The target was a DUF3572 domain-containing protein from an unclassified Hyphomicrobium, possibly a single domain of the full protein.

Target sequence: MQSDRAESIGVSALLFLAGETDRLVRFLTLTGLGPAELRAESRSPRILAAVLEHLLQDESLLLVFCASDSVPPEDIAPARRLLAEIAGEIDDPEFSA

The binder was an antibody Fv, with each chain numbered sequentially.

Starting design: VH: QVQLQESGAEVMKPGASVKISCKATGYTFTDYKMEWVKQRPGHGLEWIGEIDPDDGKTYYNEKFKGKATFTADTSSNTAYMQLSSLTSEDSAVYYCARANGPFAYWGQGTTLTVSS VL: DIELTQSPATLSVTPGDSVSLSCRASQSDVIFIHWYQQKSHESPRLLIKYDDILESGIPSRFSGSGSGTDFTLSINSVETEDFGMYFCQQTTSYPHTFGGGTKLEIK

The two are predicted to dock like this:
Amino acid sequence: MQSDRAESIGVSALLFLAGETDRLVRFLTLTGLGPAELRAESRSPRILAAVLEHLLQDESLLLVFCASDSVPPEDIAPARRLLAEIAGEIDDPEFSA
Amino acid sequence: QVQLQESGAEVMKPGASVKISCKATGYTFTDYKMEWVKQRPGHGLEWIGEIDPDDGKTYYNEKFKGKATFTADTSSNTAYMQLSSLTSEDSAVYYCARANGPFAYWGQGTTLTVSS
Amino acid sequence: DIELTQSPATLSVTPGDSVSLSCRASQSDVIFIHWYQQKSHESPRLLIKYDDILESGIPSRFSGSGSGTDFTLSINSVETEDFGMYFCQQTTSYPHTFGGGTKLEIK
């Protein structure tokens, strides 16, 4: 998977969460990210990987995203791994499922 | 094509109640929240609240709790807002809007006039 | 509640001018701002979503940006059809809130 596609999937997923206030608030609560932090780094590989990891922890939400944005579900885990590698977060223990 | 069609203008007396409808076409009604917005002449846009048509869950702006009540009828793809105990301060244009983050689709607006 | 303060309240320009409209959030927890245009006797029209994403069908002379709590809608070379009211909005926290608006009018 190329980094441009992984970034595109990550951004689409972030905007999907932001599409409903409840989804966005839940993401911030579960990850411990602050709104100011998310605003400052919304396109960073680290934040985008965290978004995709959040979806991977919730299969029903993941499938809603994939259907709404026409993303194959099998692309999500590879995209998250590539974004985590770019961020230097390979084997990140803070997000173990 | 997504469309939101609101009910027609209303002229009401103080103390009455009114129910404004918003019929949705061109999309799956239960997939998106429906928003309600008030606009008085010379004032900006004021968010009243929202309803999720999928489960009927509502969230009201504190300023409108006890004033506005939202319902949705999934068999007719229509959202409703009831305004109770009308006063002259309720005279405004009321919009429904479909949200996915921003409000990309709006009804044409329903003008409510409350006069004695 | 997050208050959005728009300035100026009124902006008088000649067609062809380039302009910027300001929206300031009262709190740093606003993540994204959306921008709407409203002409007389019309419903609001979405222009820019999530700070800087142009809505489909909106002319490229419109653009958005944001830094910290300050957000900007820019119109490059204003056209006669652009006169009207402009509102910013946040939907990242409840209650959803709109700015008070900026009126763009012909000089």

The site was largely helical, taking in target Leu15 to Leu28, including a loop residue at Glu20, along with Pro35, Leu38, Arg39 and a patch around Val64. Below, binder residues are marked heavy or light, and unmarked residues belong to the target. All structures and binding effects came from computation, not experiment.

## Candidate 1: light D29F

Light Asp29, in CDR-L1, rested against the target's Pro35. Benchmarked against the starting design, the D29F variant ranked far lower for predicted binding. No reliable pose emerged, so the cause was uncertain, though a bulky ring may not have fitted there.

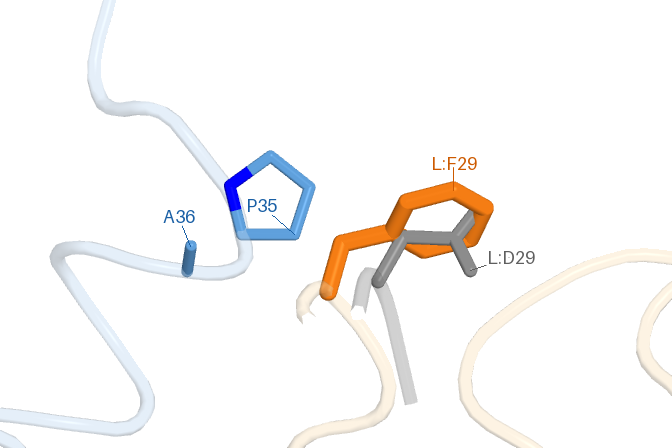
Light D29F beside target Pro35 and Ala36, with the old side chain gray, the new one orange and target residues blue. In every panel, a dashed line is a polar contact in that particular model; some don't hold up in repeat predictions, and the text doesn't count them.

## Candidate 2: light D51E

Light Asp51, in CDR-L2, formed a salt bridge with the target's Arg39. With D51E, predicted binding worsened sharply. The complex could not be modelled with confidence. Since glutamate kept the charge, its extra length was the likely problem.

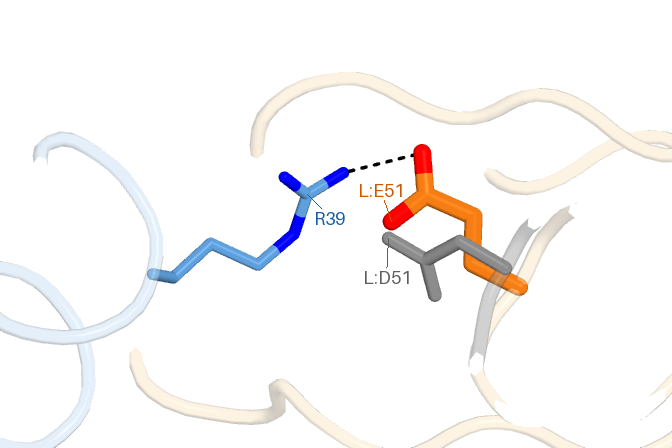
Light D51E with target Arg39.

## Candidate 3: light I31A/T91Y

Light Ile31 lay against Leu24, Pro35, Leu38 and Arg39 and made a backbone hydrogen bond to Arg39. Light Thr91, in CDR-L3, made one to Thr21. With I31A/T91Y, the binder was expected to bind much less avidly. Again there was no dependable pose. Lost hydrophobic contact, crowding by tyrosine, or both could have been responsible.

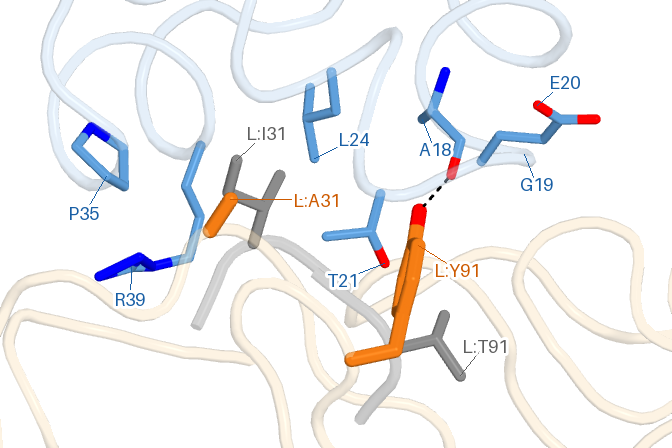
Light I31A/T91Y among target Ala18 to Thr21, Leu24, Pro35 and Arg39.

## Candidate 4: heavy G101Q/light H96L

Heavy Gly101, in CDR-H3, shared a backbone-to-backbone hydrogen bond with Gly19, and light His96 hydrogen-bonded to Thr21. In the predictions, this form performed better than the starting design, and both mutations were carried forward.

Heavy Gln101 only grazed Gly19, while light Leu96 nestled against Thr21. Heavy Lys33 gained a salt bridge with Glu20 and closer contact with Asp22, heavy Ala99 met Glu20, and light Thr92 left Leu24. Better seating around Glu20 may have outweighed the lost hydrogen bonds, but neither mutation could be credited alone.

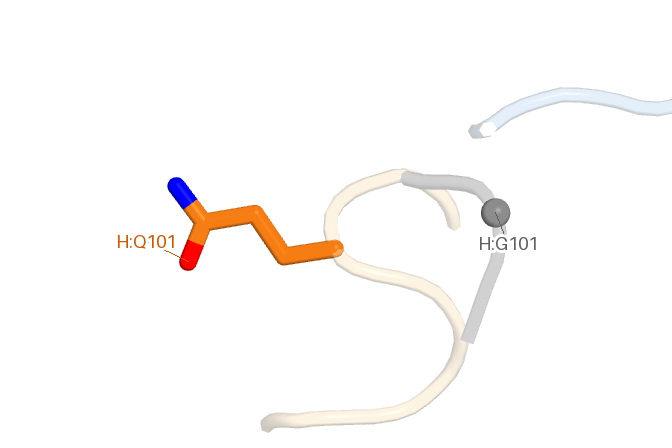
Heavy G101Q, with the old binder laid onto the new pose and no target residue close enough to draw.

## Candidate 5: light D51E/S93Q

Light Asp51 paired with Arg39, and light Ser93 brushed Thr21. Together, these mutations greatly weakened computed binding. Light Glu51 kept the salt bridge, and light Gln93 stayed marginal. Leu24 traded light Ile31 for light Phe32, and heavy Lys33 no longer lay against Asp22. As in candidate 2, the longer acid may have disturbed the fit, although S93Q could have contributed.

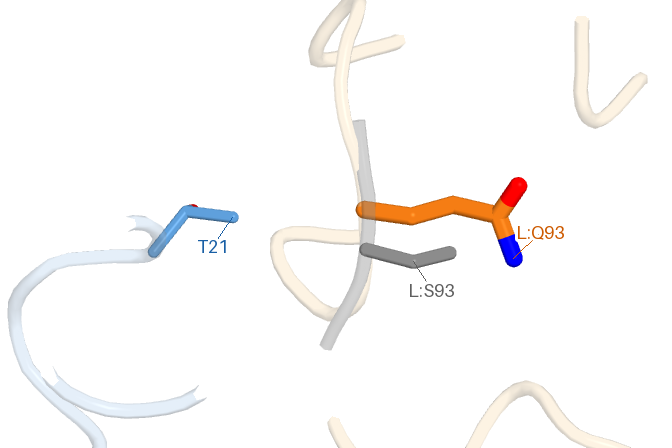
Light S93Q near target Thr21.

## Candidate 6: light S28N/Y50E

Light Ser28 skimmed Ala36. Light Tyr50, in CDR-L2, covered Leu15 and Ala18 and hydrogen-bonded to the backbone of Leu15 and Gly19. The variant ranked far below the best design so far for predicted binding.

Light Asn28 remained peripheral, and light Glu50 retained only the Leu15 contact. Light Thr92 reached Pro35, but heavy Lys33 lost its bridge to Glu20. Placing a charge on this nonpolar patch seemed the likelier cause.

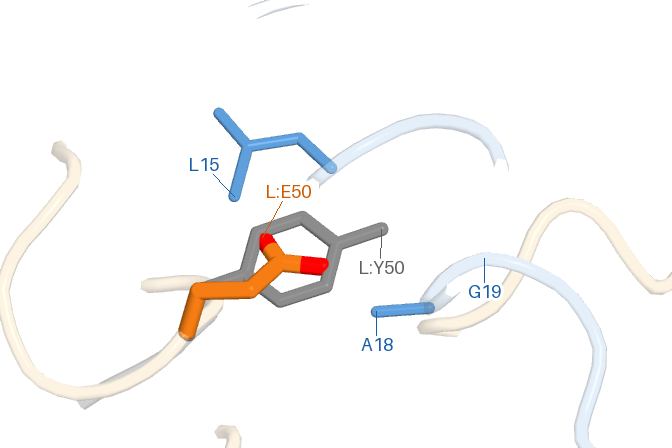
Light Y50E against target Leu15, Ala18 and Gly19.

## Candidate 7: heavy K33S

Heavy Lys33, in CDR-H1, formed salt bridges with Glu20 and Asp22 and lay against the latter. With K33S, modelled binding improved, and the mutation was kept. Heavy Ser33 hydrogen-bonded to Glu20 through both backbone and side chain. A small, close-fitting polar group apparently served better than a long, flexible cation, which is costly to immobilize and strip of water.

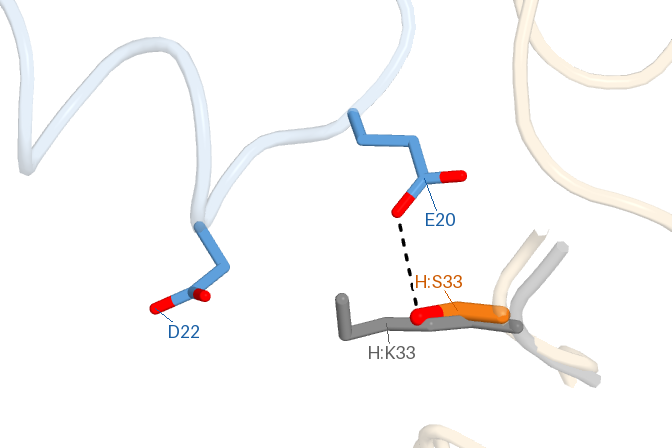
Heavy K33S beside target Glu20 and Asp22.

## Candidate 8: heavy Y59W/light Y94E

Heavy Tyr59, in CDR-H2, touched and hydrogen-bonded to Asp22. Light Tyr94, in CDR-L3, lay over Thr21 and Asp22 and hydrogen-bonded to the Asp22 backbone. The mutated binder was predicted to hold the target far less avidly. No trustworthy pose was found. Both hydroxyls were gone, and the new glutamate may have been repelled by Asp22.

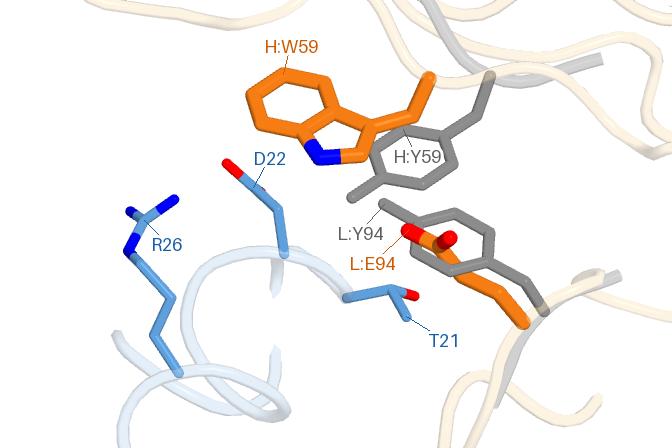
Heavy Y59W/light Y94E near target Thr21, Asp22 and Arg26.

## Candidate 9: heavy Y32L

Heavy Tyr32 made only glancing contact with Glu20, Arg23, Val64 and Ser68. The Y32L form performed far worse in the predictions than the best design so far. Heavy Leu32 no longer reached Val64 or Ser68, and light Ile31 lost Leu38. These changes hardly explained so large a drop, though the ring may have supported CDR-H1.

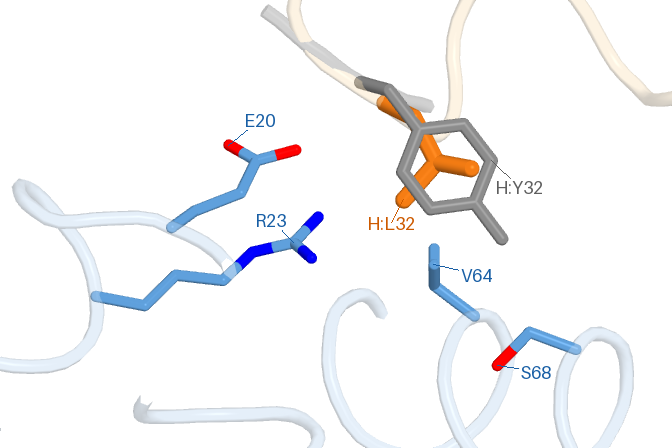
Heavy Y32L with target Glu20, Arg23, Val64 and Ser68.

## Candidate 10: heavy A99H/light D52M

Heavy Ala99, in CDR-H3, sat against Glu20, while light Asp52 had no lasting target contact. The pair weakened predicted binding severely. Heavy His99 touched Gly19 and Glu20 and hydrogen-bonded to the Gly19 backbone, while light Met52 stayed out of contact. The contacts did not account for the loss.

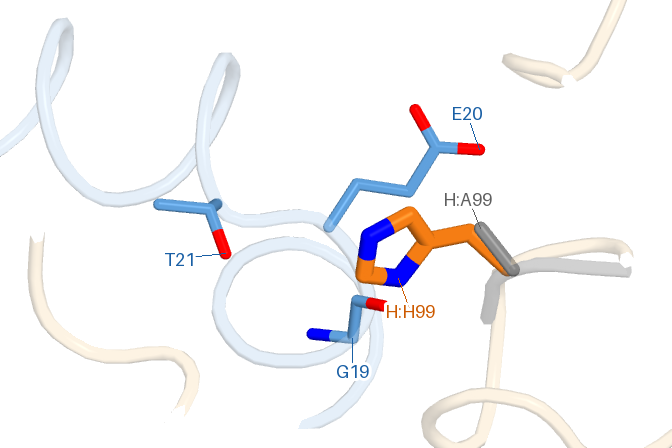
Heavy A99H beside target Gly19, Glu20 and Thr21.

## Candidate 11: light I33M

Light Ile33, in CDR-L1, had no persistent contact with the target. The I33M variant ranked about equally with the best design so far for predicted binding and was not kept. Methionine also stayed off the interface, probably making this a tolerated hydrophobic swap. Contacts gained between heavy Asn100 and Gly19, and between light Gly66 and Arg39, brought no clear benefit.

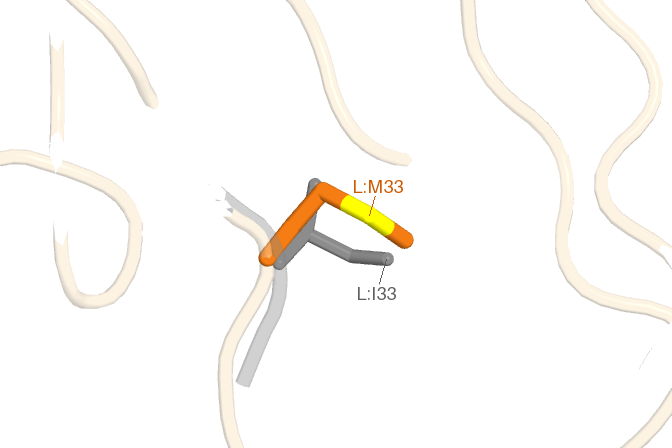
Light I33M, with no target residue close enough to draw.

## Candidate 12: heavy D52R/light T91N

Heavy Asp52, in CDR-H2, made no stable target contact, and light Thr91 made a backbone hydrogen bond to Thr21. Computed binding improved, and both mutations were carried forward.

Heavy Arg52 formed a salt bridge with Asp22. Light Asn91 preserved the Thr21 bond and added one to the Ala18 backbone, while light Tyr50 settled against Gly19. The charge reversal plausibly suited this acidic patch, and the amide suited the exposed backbone, but their contributions were not separated.

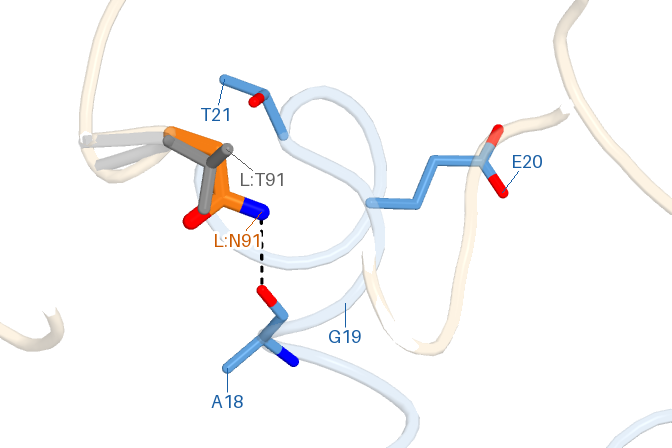
Light T91N alongside target Ala18 to Thr21.

## Candidate 13: heavy D31P

Heavy Asp31 touched Val64 and made a backbone hydrogen bond to Arg23. With D31P, the binder was expected to bind much as before, and the mutation was not adopted. Proline preserved both interactions, suggesting that the carboxylate was dispensable. Heavy Arg52 and heavy Lys57 gained bridges to Glu20 and Asp22 respectively, perhaps offset by heavy Arg52 nearing the like-charged Arg23 and heavy Asn100 leaving Phe16.

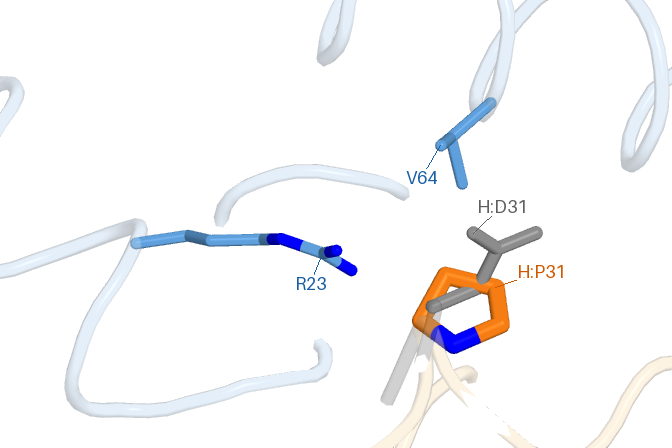
Heavy D31P with target Arg23 and Val64.

## Candidate 14: heavy A99H

Heavy Ala99 still rested against Glu20. With A99H alone, predicted performance fell below that of the best design so far. Histidine again bonded to the Gly19 backbone, and it touched Glu20 and Thr21. Despite some gains elsewhere, heavy Ser33 lost its backbone bond to Glu20, heavy Tyr59 its close fit with Asp22, and heavy Asn100 its fit with Phe16. The larger side chain probably displaced its neighbours, and may also have contributed to the loss in candidate 10.

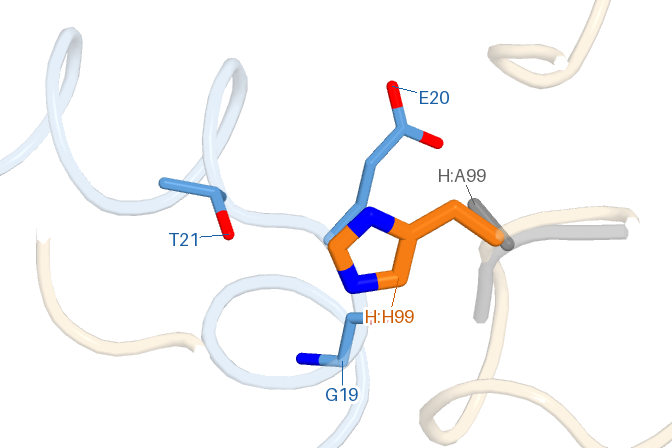
Heavy A99H next to target Gly19, Glu20 and Thr21.

## Candidate 15: heavy Y32I/S33K

Heavy Tyr32 now lay against Val64, and heavy Ser33 touched and hydrogen-bonded to Glu20. These mutations markedly weakened modelled binding. Heavy Ile32 merely brushed Glu20, while heavy Lys33 bridged to Asp22 without serine's hydrogen bonds. Heavy Arg52 paired with Glu20 but approached Arg23, heavy Tyr59 lost Asp22, and heavy Asn100 slipped off Phe16. Candidates 7 and 9 suggested that both mutations were unfavorable.

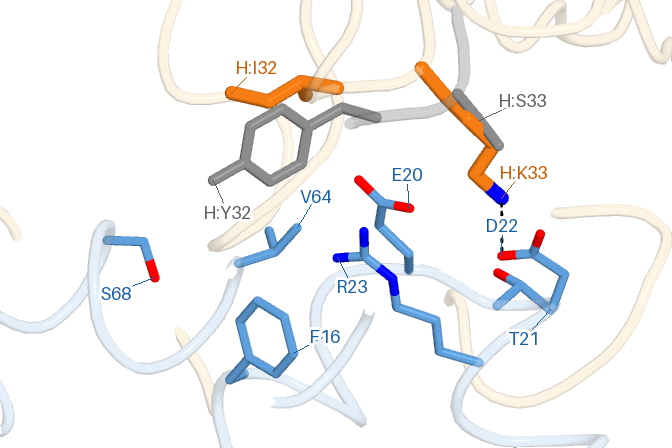
Heavy Y32I/S33K amid target Phe16, Glu20 to Arg23, Val64 and Ser68.

## Candidate 16: heavy P102T/light Y94S

Heavy Pro102, in CDR-H3, grazed Gly19, while light Tyr94 covered Thr21 and Asp22 and bonded to the Asp22 backbone. This variant ranked far lower for predicted binding than the best design so far. The pose changed, and neither new residue kept a target contact. Losing the aromatic cover, the proline's rigidity, or both may have unseated the binder.

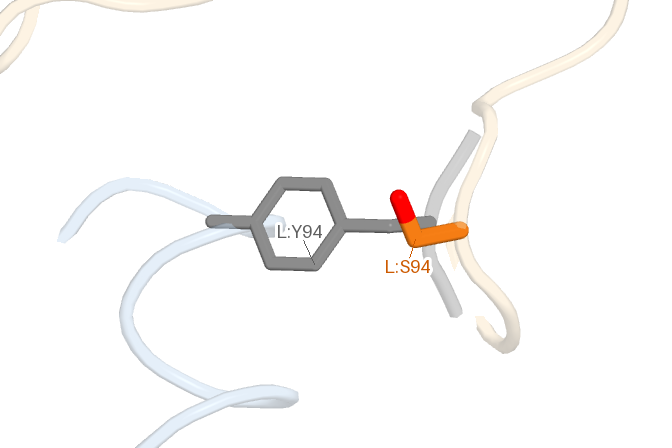
Light Y94S, with the old binder laid onto the new pose and no target residue close enough to draw.

## The best design and its interface

Candidate 12 was the best overall, carrying heavy K33S/D52R/G101Q and light T91N/H96L. Its predicted binding was far better than that of the starting design, and its interface was modelled with confidence.

Final design: VH: QVQLQESGAEVMKPGASVKISCKATGYTFTDYSMEWVKQRPGHGLEWIGEIRPDDGKTYYNEKFKGKATFTADTSSNTAYMQLSSLTSEDSAVYYCARANQPFAYWGQGTTLTVSS VL: DIELTQSPATLSVTPGDSVSLSCRASQSDVIFIHWYQQKSHESPRLLIKYDDILESGIPSRFSGSGSGTDFTLSINSVETEDFGMYFCQQNTSYPLTFGGGTKLEIK

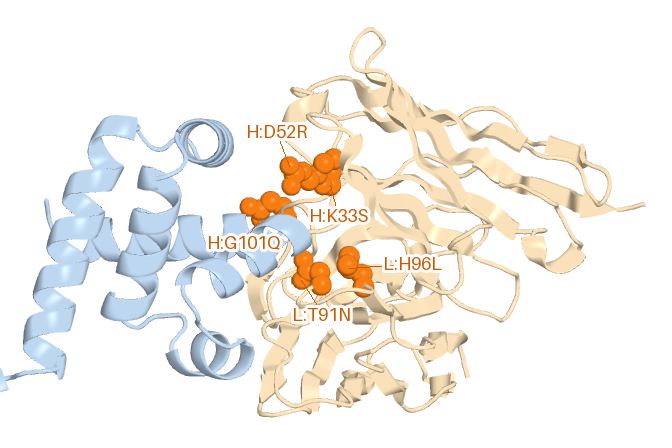
The whole final complex, with the target pale blue, the binder pale orange and side chains that differ from the start as orange spheres.

The predictions favored a close, polar fit around target Gly19 to Asp22. Glu20 was best served by a small hydrogen-bonding serine at heavy 33 and a compact alanine at heavy 99. Asp22 was met by heavy Arg52 and by tyrosines at heavy 59 and light 94. Light Asn91 and Leu96 flanked Thr21, while heavy Asn100 bonded to the backbone of Phe16 and Gly19. Heavy Arg52, heavy Gln101, light Asn91 and light Leu96 were supported only as members of paired mutations.

Around that core, the predictions favored aromatics at light 32 and 50 over Leu15 and Ala18, and tyrosine at heavy 32 by Val64. They also favored keeping light Ile31 among Leu24, Pro35, Leu38 and Arg39, and a short acid at light 51 for Arg39.

They argued against added bulk at light 29 or heavy 99, a longer acid at light 51, lysine at heavy 33, and replacing the interface tyrosines. An extra salt bridge or hydrogen bond was no guarantee of better predicted binding when neighbouring contacts gave way.